The surface covered by this binder has two parts. One is a helical stretch of the target, where methionine, leucine and isoleucine side chains lie among charged residues. The other is a neighbouring patch of loops and short strands, rich in aliphatic and aromatic groups. The target is an Hsp20/alpha crystallin family protein from a Candidatus Bathyarchaeota archaeon, and the binder is a 92-residue minibinder with four helices.

The target sequence is: MERKERKSIFERMEERLREMEEAIRAYMPVGWDESSSSIEPLHNVLLKSDEVVVTIDLPYVDLNRIEVRAIEDDRIEVLARTKQTICLGNFGLKHRSGEFTCYHTVIRIPAPVDRRKLTYKLKKGILEIHLPRV

The starting binder sequence is: MTKEEEYDILERILLNIGSSPEEREKKYNLSKKLAKELVEIFKELKEEDPDIENADISMYIEDRFAGYDDIMFLVWRAMRKEGFGPFDDDDN

Modelled complex:
């Protein structure tokens, strides 16, 4: 009797958990199981009449750990180190061994710009890069 | 830095992994949907077996979803923001 009741509870729970797992797998075509020391951060490019503005989400970074480089005539490279190495196991992800140390991205600039006048600032973990247009 | 601030930072980092803006929104919405489902599972199990401990359920869920830690962290965070959890002894 007790074993039958516990089995029924586990059977119902497992069926629902399987449905949850299916939902997770349907939405994880890329990168959910991969460990990585480098993250490609979320960015946005805004094309204005007098400038191009790039915003990049860089949580847990100080301005002095950010490198912004104009490369080629139409790209910028951003490398930003986190304040400390982020060990996912230390943040309560008991089964994840990944470490994150930096963000890295190369972003195409969709208009001619004066790369020598590039400026940037960091506010609340968002890097804002201004590129005056030519 | 407080533990809650560390978790907020990790949440932002995990939302950014492999992300376009569309993928970030999908992860966020999925985590909220799964959090609601998990809350209902906890409530149903405790109603059927009042002696089962929340900690036992949460440990089983963590082991059951080993390998999906990124999304499950977001799920636990969403549950906590709804005022339901945490259920393990480590640090909420």
């Amino acid at each position: 009797m007790e074993r039958k009741e516990r089995k029924s509870i586990f059977e119902r729970m497992e069926e629902r958990l399987r449905e949850m797992e299916e939902a997770i797998r349907a939405y994880m075509p890329v990168g959910w199981d991969e460990s990585s020391s480098s993250i490609e951060p979320l960015h946005n490019v805004l094309l204005k009449s007098d400038e191009v503005v790039v915003t990049i989400d860089l949580p847990y970074v100080d301005l002095n750990r950010i490198e912004v480089r104009a490369i080629e005539d139409d790209r910028i490279e951003v490398l930003a180190r986190t304040k400390q190495t982020i060990c996912l196991g230390n943040f309560g992800l008991k089964h994840r061994s990944g470490e994150f140390t930096c963000y890295h991205t190369v972003i195409r600039i969709p208009a001619p710009v004066d790369r020598r006048k590039l400026t940037y600032k960091l506010k609340k973990g968002i890097l804002e890069i201004h590129l005056p247009r030519v | 830095m407080t533990k809650e601030e560390e978790y907020d930072i990790l949440e932002r980092i995990l939302l950014n992994i492999g992300s376009s803006p569309e993928e970030r929104e999908k992860k966020y919405n999925l985590s909220k949907k799964l959090a609601k489902e998990l809350v209902e599972i906890f409530k149903e199990l405790k109603e059927e077996d009042p002696d089962i401990e929340n900690a036992d359920i949460s440990m089983y869920i963590e082991d059951r979803f080993a390998g999906y830690d990124d999304i499950m962290f977001l799920v636990w965070r969403a549950m906590r923001k709804e005022g339901f959890g945490p259920f393990d002894d480590d640090d909420n």

Every structure described here is modelled, and every effect on binding comes from a computed interface score rather than an experiment. Each design is made from, and compared with, the best one so far, called the incumbent. Substitutions always refer to the binder.

The first design carries I9L, in the binder's first helix, where the isoleucine rests against target Y60. The change is predicted to improve binding, and this design becomes the incumbent. Leucine keeps Y60 and also reaches target P59, probably because branching farther from the backbone suits this nonpolar spot. Elsewhere, binder G18 gains a backbone hydrogen bond with target E40, while binder E48 loses its salt bridge to target R12.

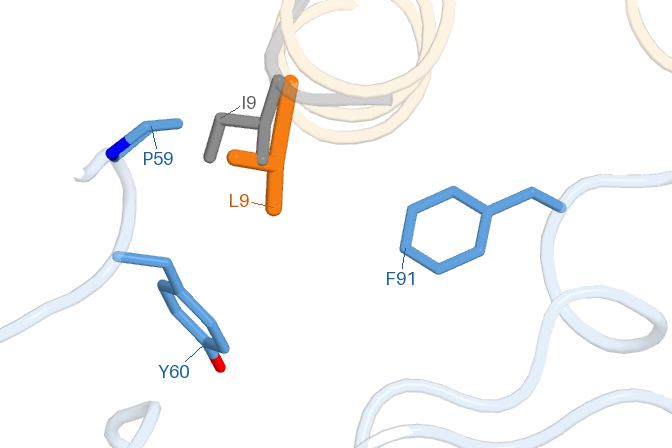
I9L is shown beside target P59, Y60 and F91, with the old side chain in gray, the new one in orange and target residues in blue. Dashes in these pictures mark polar contacts in a single prediction; the discussion ignores those that don't recur across predictions.

E23K reverses a charge in the second helix, at a glutamate that hydrogen-bonds to target Y27. This design is inferior by the score. A hydrogen bond to Y27 remains, now involving backbone, but binder I17 leaves target I39 and the bond between binder G18 and target E40 disappears. The cost may lie in this loosening of the nearby loop more than in the charge itself.

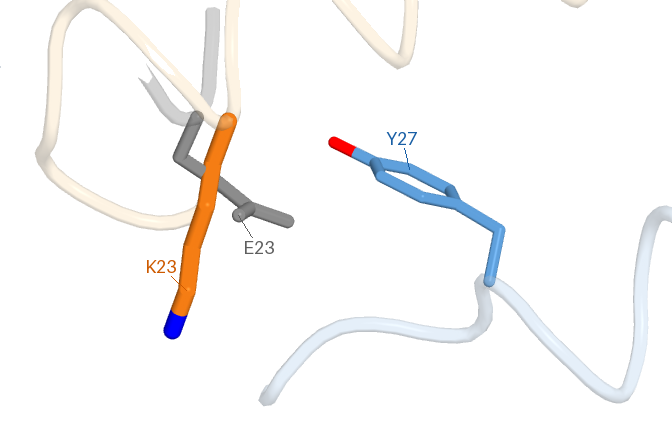
E23K is shown with target Y27.

Farther along that helix, L38M replaces a leucine lying against target M20. The substitution is predicted to be deleterious. Methionine still meets M20, but binder R64 comes away from target L17, and binder G18 again loses its backbone bond, despite polar gains elsewhere. The more flexible chain may fill this space less snugly than leucine.

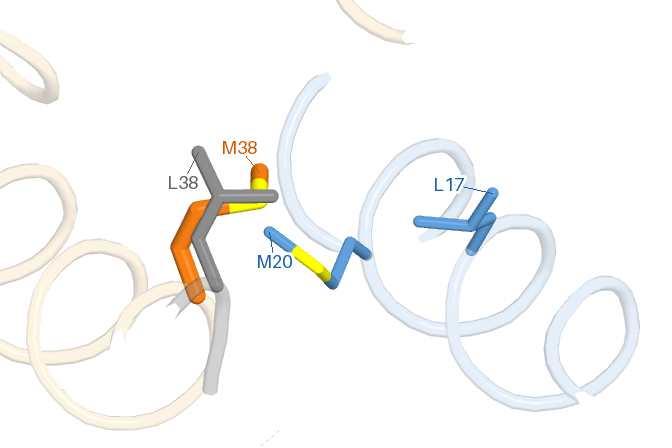
L38M is shown with target L17 and M20.

I17A trims a residue in the loop after the first helix, where isoleucine contacts target I39. The design is superior by the score and takes over as incumbent. Alanine only grazes target I39 and E40, and binder E48 regains its salt bridge to target R12. The contacts do not readily explain the gain, though a small side chain may let the loop settle more comfortably.

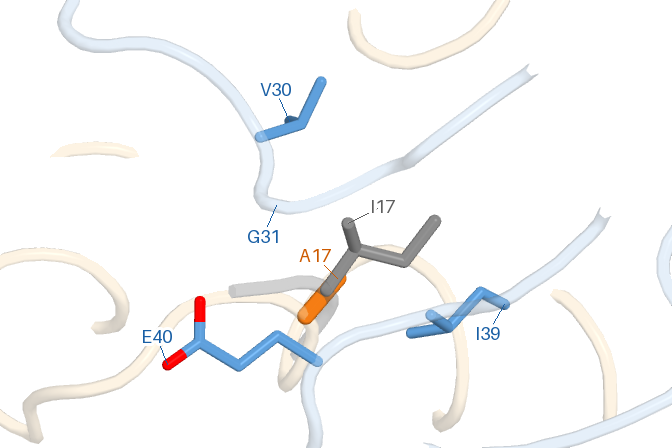
I17A is shown with target V30, G31, I39 and E40.

In the same loop, S19F puts an aromatic ring in place of a serine that lightly brushes target E40, P41 and H43. It is predicted to impair binding severely. The complex can no longer be modelled with confidence, so no new contacts can be assigned. A plausible reading is that the loop passes too close to the target to accommodate a large side chain.

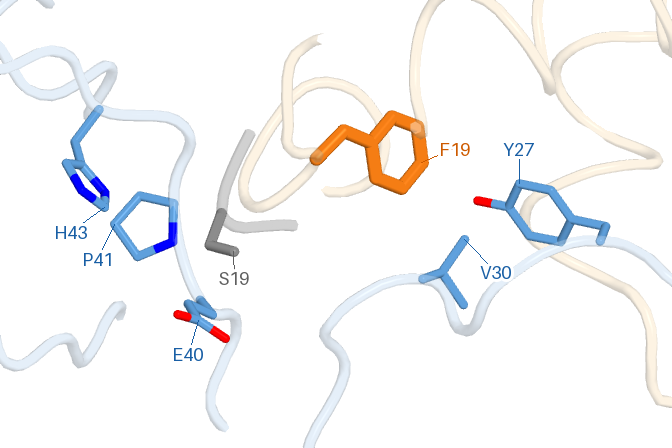
S19F, laid onto the earlier design's pose, is shown with target Y27, V30, E40, P41 and H43.

The next design combines L9R with R64N. Binder L9 lies on target P59 and Y60, while R64, in the third helix, contacts target E14 and forms salt bridges with both E14 and E21. The pair is far inferior by the score and yields no reliable pose. Placing a charge at a nonpolar contact and removing the partner of two glutamates could each do harm, and their effects cannot be separated.

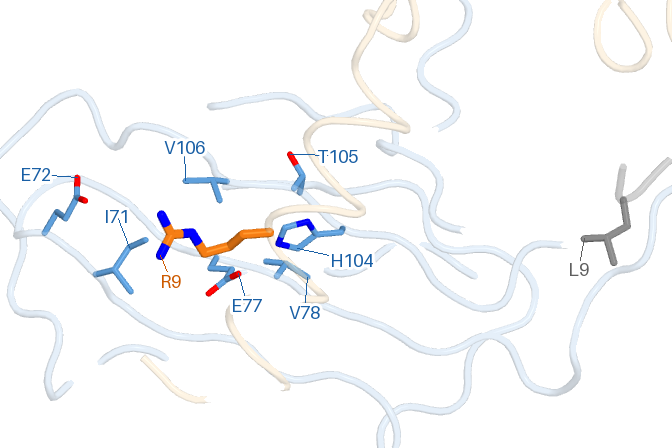
L9R, laid onto the earlier design's pose, is shown with target I71, E72, E77, V78, H104, T105 and V106.

L10I is then paired with E23K. Binder L10, in the first helix, contacts target L88 and F91, and E23 now makes only glancing contact with target Y27 and P29. Together they are predicted to be beneficial, and the new incumbent carries both, along with I9L and I17A. Isoleucine sits against target I86, while the lysine scarcely meets Y27. Binder A17 settles onto target I39, and binder S19 contacts target L42 and hydrogen-bonds to the backbone of H43. Better seating of this loop may explain the gain. Although E23K alone was unfavorable in an earlier background, L10I is not tested alone, so the credit belongs to the pair.

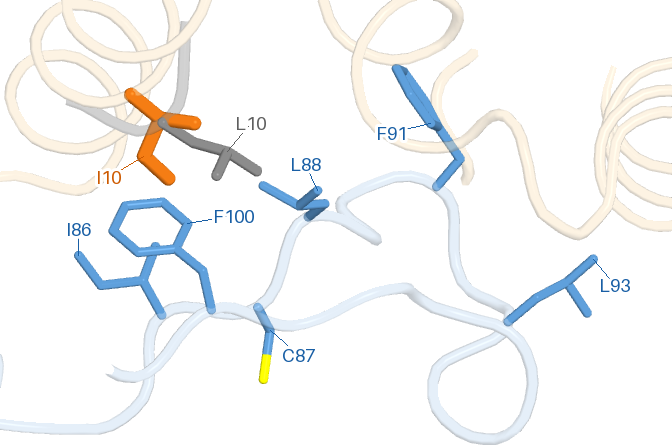
L10I is shown with target I86, C87, L88, F91, L93 and F100.

E6Q and L45V alter a first-helix glutamate with no consistent target contact and a second-helix leucine that lies on target I9 and M13. The combination is predicted to impair binding. Glutamine reaches target F91 and valine keeps both of the leucine's partners, but binder I13, A17 and S19 lose their contacts with target P59, I39 and L42, respectively. Those losses may outweigh the gains, though neither substitution can be singled out.

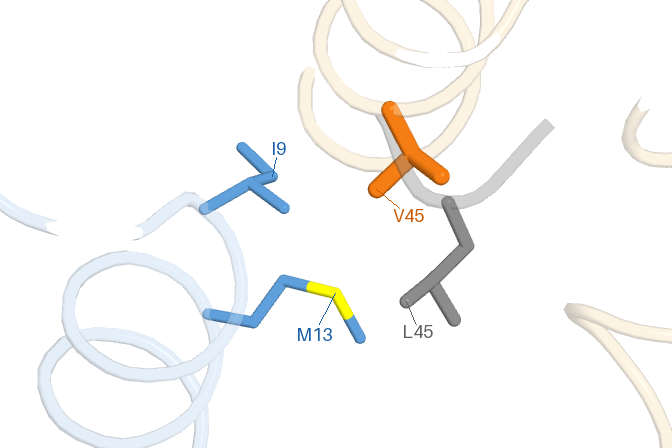
L45V is shown with target I9 and M13.

Another design joins S19Q to D90L. In the incumbent, binder S19 contacts target L42 and hydrogen-bonds to both the backbone and the side chain of H43, whereas D90, in the terminal loop, has no lasting contact. The result is greatly inferior by the score. Glutamine merely skims target V30, leucine finds no partner, and binder A17 and G18 lose their hold on target G31, I39 and E40. The longer residue at 19 may dislodge the loop, but this design cannot exclude a part for D90L.

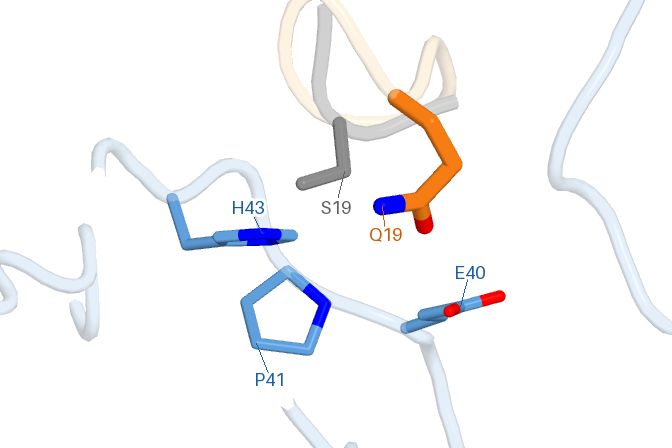
S19Q is shown with target E40, P41 and H43, with the old binder laid onto the new pose.

L14V shortens a first-helix residue that contacts target L88, and the accompanying K23E restores glutamate where lysine just reaches target Y27. These changes are predicted to be strongly deleterious. The binder shifts, bringing valine against target L88, F91 and L93 and glutamate against target V30. Binder I13 loses target F100, N16 loses target L42, and G18 loses its backbone bond. The added contacts apparently belong to a poorer overall fit, which either substitution could cause.

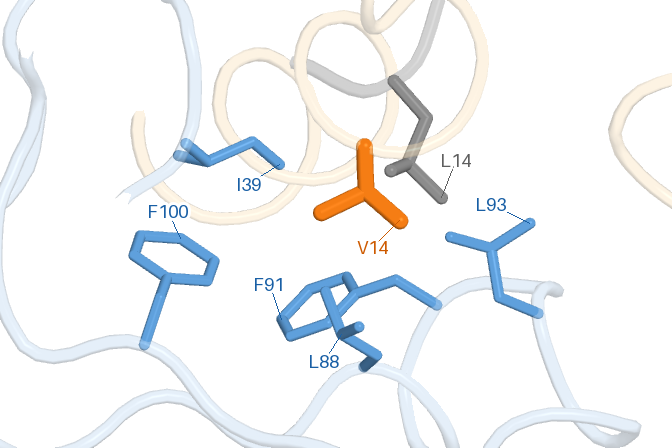
L14V is shown with target I39, L88, F91, L93 and F100.

F87Y adds a hydroxyl to a ring in the binder's terminal loop that rests on target F91. It is predicted to be neutral, and the incumbent stays. Tyrosine contacts target K94 instead, while binder K3, E6 and I10 pick up F91 and binder S19 loses its bond to the side chain of target H43. The exchanges seem to balance, suggesting that this position accepts either ring.

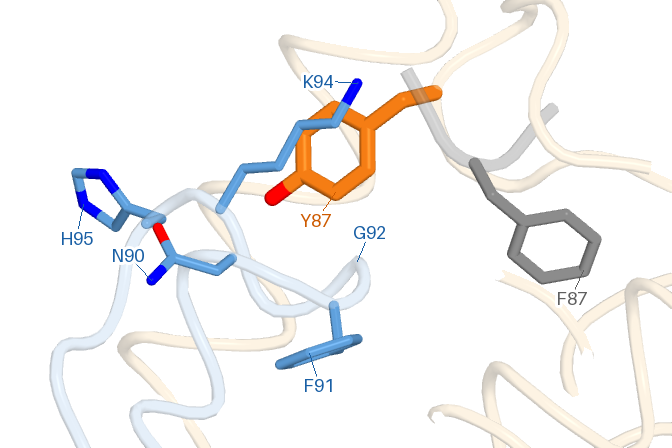
F87Y is shown with target N90, F91, G92, K94 and H95.

K27R and E37P both fall in the second helix. Binder K27 lies along target Y27, and E37 forms a salt bridge with target R16 while contacting M20. The design is much inferior by the score. Arginine moves to target V30, proline hardly reaches R16, and binder Y68 loses its packing against target R25. Proline removes the charge and lacks the backbone NH that a helix needs, making it a likely culprit, although K27R may contribute.

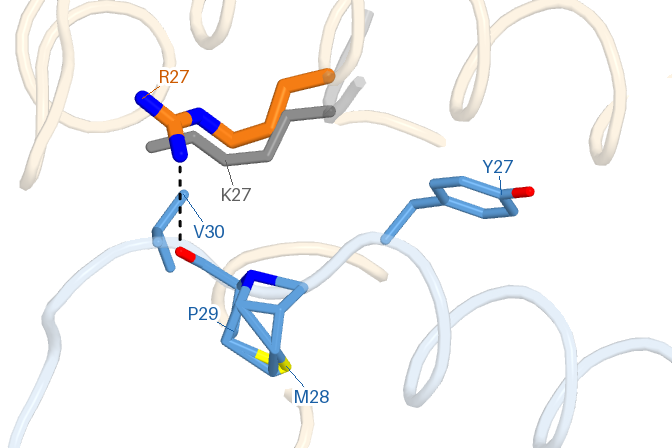
K27R is shown with target Y27, M28, P29 and V30.

S19Q now appears on its own, replacing the serine that contacts target L42 and hydrogen-bonds to H43. It is predicted to impair binding greatly, so the earlier loss does not require D90L. Glutamine makes only faint contact with target E40 and L42, and binder D69 loses target W32 and G98. With both phenylalanine and glutamine faring badly, the site appears to need a small side chain, and polarity alone is not enough.

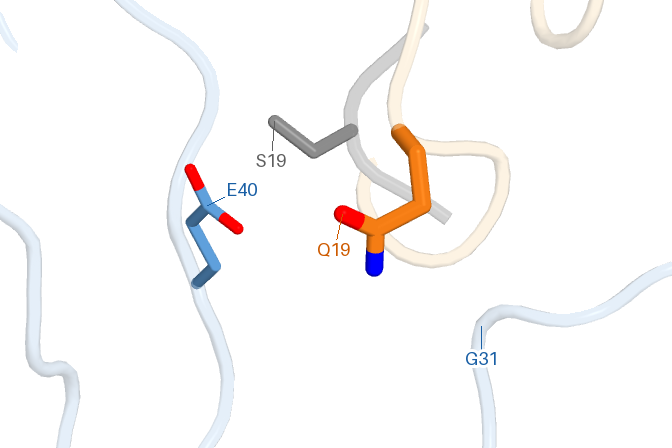
S19Q is shown with target G31 and E40, with the old binder laid onto the new pose.

F65W enlarges a third-helix ring that lies against target L17, M20, E21 and I24. By the score, the design is far inferior. Tryptophan keeps the same partners, yet binder I13 leaves target P59, and binder S19 loses target L42 and the backbone of H43. Phenylalanine may already fill this site, so that extra bulk disturbs the fit of distant parts of the binder.

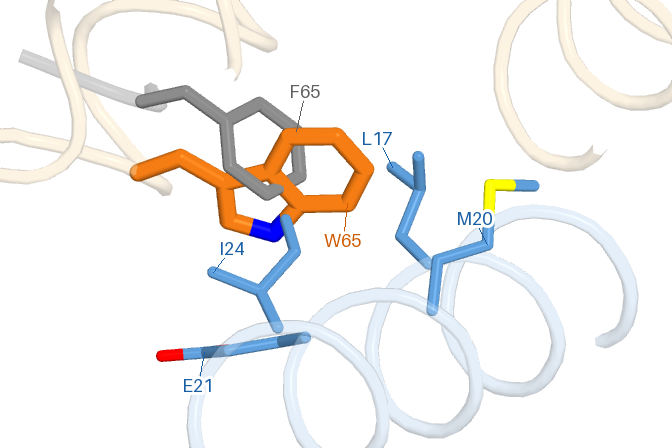
F65W is shown with target L17, M20, E21 and I24.

The following design contains N16Y and D63Q. Binder N16, at the end of the first helix, contacts target L42, and D63, in the third, lies against target R96 and forms a salt bridge with it. The pair is predicted to be highly deleterious. Tyrosine retains L42, but glutamine has no stable partner, and binder S19 loses its contacts with L42 and H43. Crowding beside the loop and loss of the charge pair are both plausible causes.

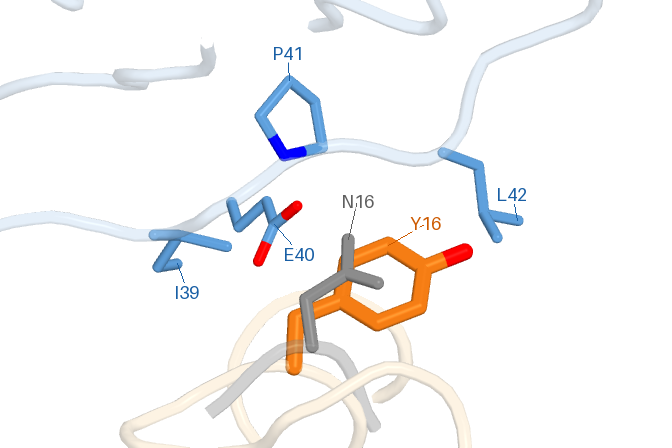
N16Y is shown with target I39, E40, P41 and L42, with the old binder laid onto the new pose.

In the fourth helix, W76K exchanges a tryptophan resting on target F91 for a lysine. This single change is predicted to impair binding sharply. Lysine makes no persistent contact, the pose shifts, and binder A17 and G18 lose target G31, I39 and E40. The broad ring probably helps to fix the binder's orientation in a way that a flexible, charged chain cannot.

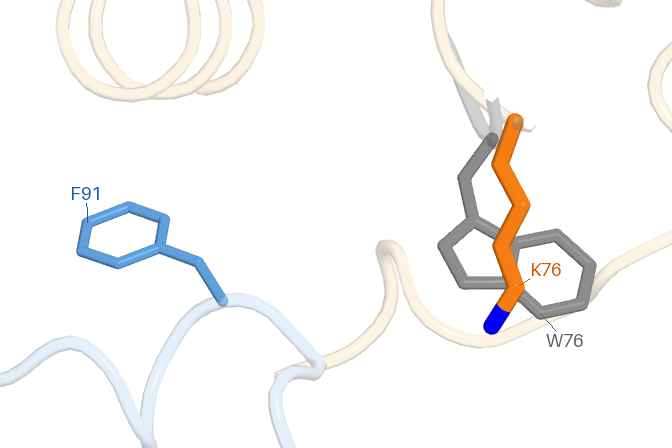
W76K is shown with target F91.

N16Q lengthens by one methylene the asparagine that contacts target L42. The design proves far inferior by the score. Glutamine hydrogen-bonds to target D57 instead, while binder A17 loses target I39 and binder S19 loses L42 and the backbone of H43. As in the design containing N16Y, a larger residue here coincides with an unseated S19, which suggests that space beside the loop is limited.

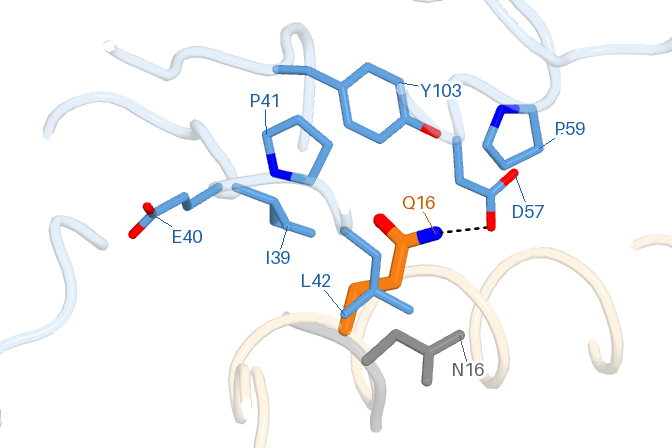
N16Q is shown with target I39, E40, P41, L42, D57, P59 and Y103.

L34N and F65L act on the same part of the target helix. Binder L34, in the second helix, contacts target M20 and I24, which F65 also covers along with L17 and E21. A large impairment of binding is predicted, and no dependable pose emerges. Making one residue polar and the other smaller probably undermines their shared hydrophobic patch, though the share of each is unknown.

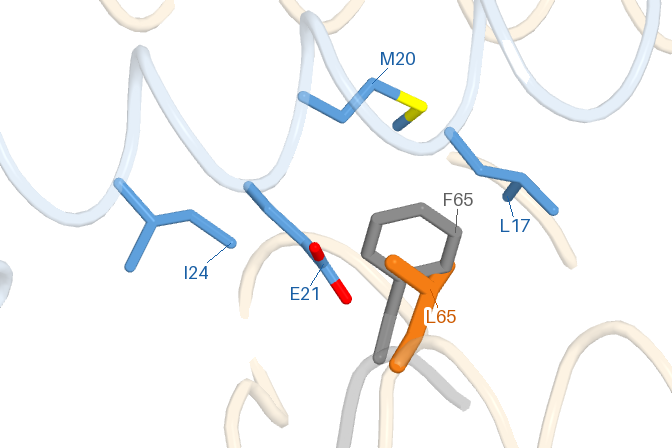
F65L, laid onto the earlier design's pose, is shown with target L17, M20, E21 and I24.

D63K reverses the charge of the aspartate paired with target R96, and its companion F87L removes the ring that rests on target F91. This design is greatly inferior by the score. Neither new residue holds a contact, the binder shifts, and binder I13 and A17 both lose target I39. Repulsion from R96 and loss of aromatic packing could each account for the result.

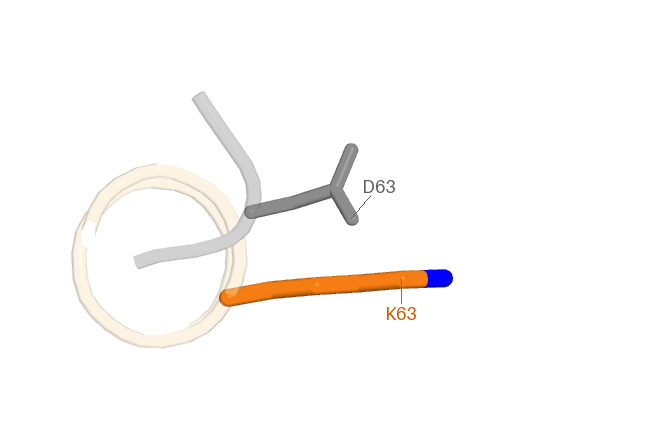
D63K is shown with the old binder laid onto the new pose, and no target residue is close enough to be drawn.

The best design overall is therefore the incumbent carrying I9L, L10I, I17A and E23K. It is far superior to the starting binder by the score, and its interface is modelled with confidence.

Its sequence is: MTKEEEYDLIERILLNAGSSPEKREKKYNLSKKLAKELVEIFKELKEEDPDIENADISMYIEDRFAGYDDIMFLVWRAMRKEGFGPFDDDDN

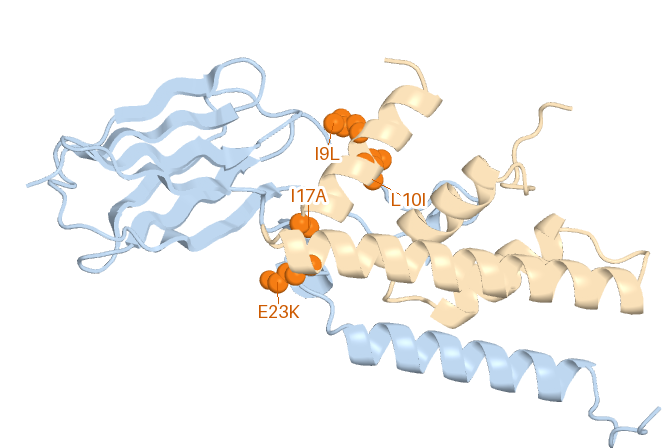
The whole final complex is shown with the target in pale blue, the binder in pale orange and the side chains that differ from the start as orange spheres.

Along the target's helix, the predictions favor closely fitted hydrophobic side chains. Binder L34, L38, I41, L45 and F65 cover target I9, M13, L17, M20 and I24, with leucine preferred to methionine at 38 and phenylalanine to tryptophan at 65. Complementary charges border this patch: binder E37 and E44 meet target R16, binder E48 meets target R12, and binder R64 meets target E14 and E21. Farther off, binder D63 pairs with target R96. These salt bridges seem worth keeping, although none is substituted in isolation.

On the target's loops and strands, the predictions favor aliphatic residues at binder positions 9, 10, 13 and 14, facing target P59, I86, F100 and L88, and aromatic rings against target F91. Tryptophan is strongly preferred to lysine at binder position 76, while 87 accepts phenylalanine or tyrosine. Above all, they favor compact residues in the binder segment N16, A17, G18 and S19, which lies close against target I39 to H43 and hydrogen-bonds to its backbone. The changes to avoid are added bulk in that segment or at position 65 and, on less direct evidence, polar residues at hydrophobic contacts or proline within the second helix. A new local contact rarely compensates, in these models, for disturbing the way that short loop sits on the target.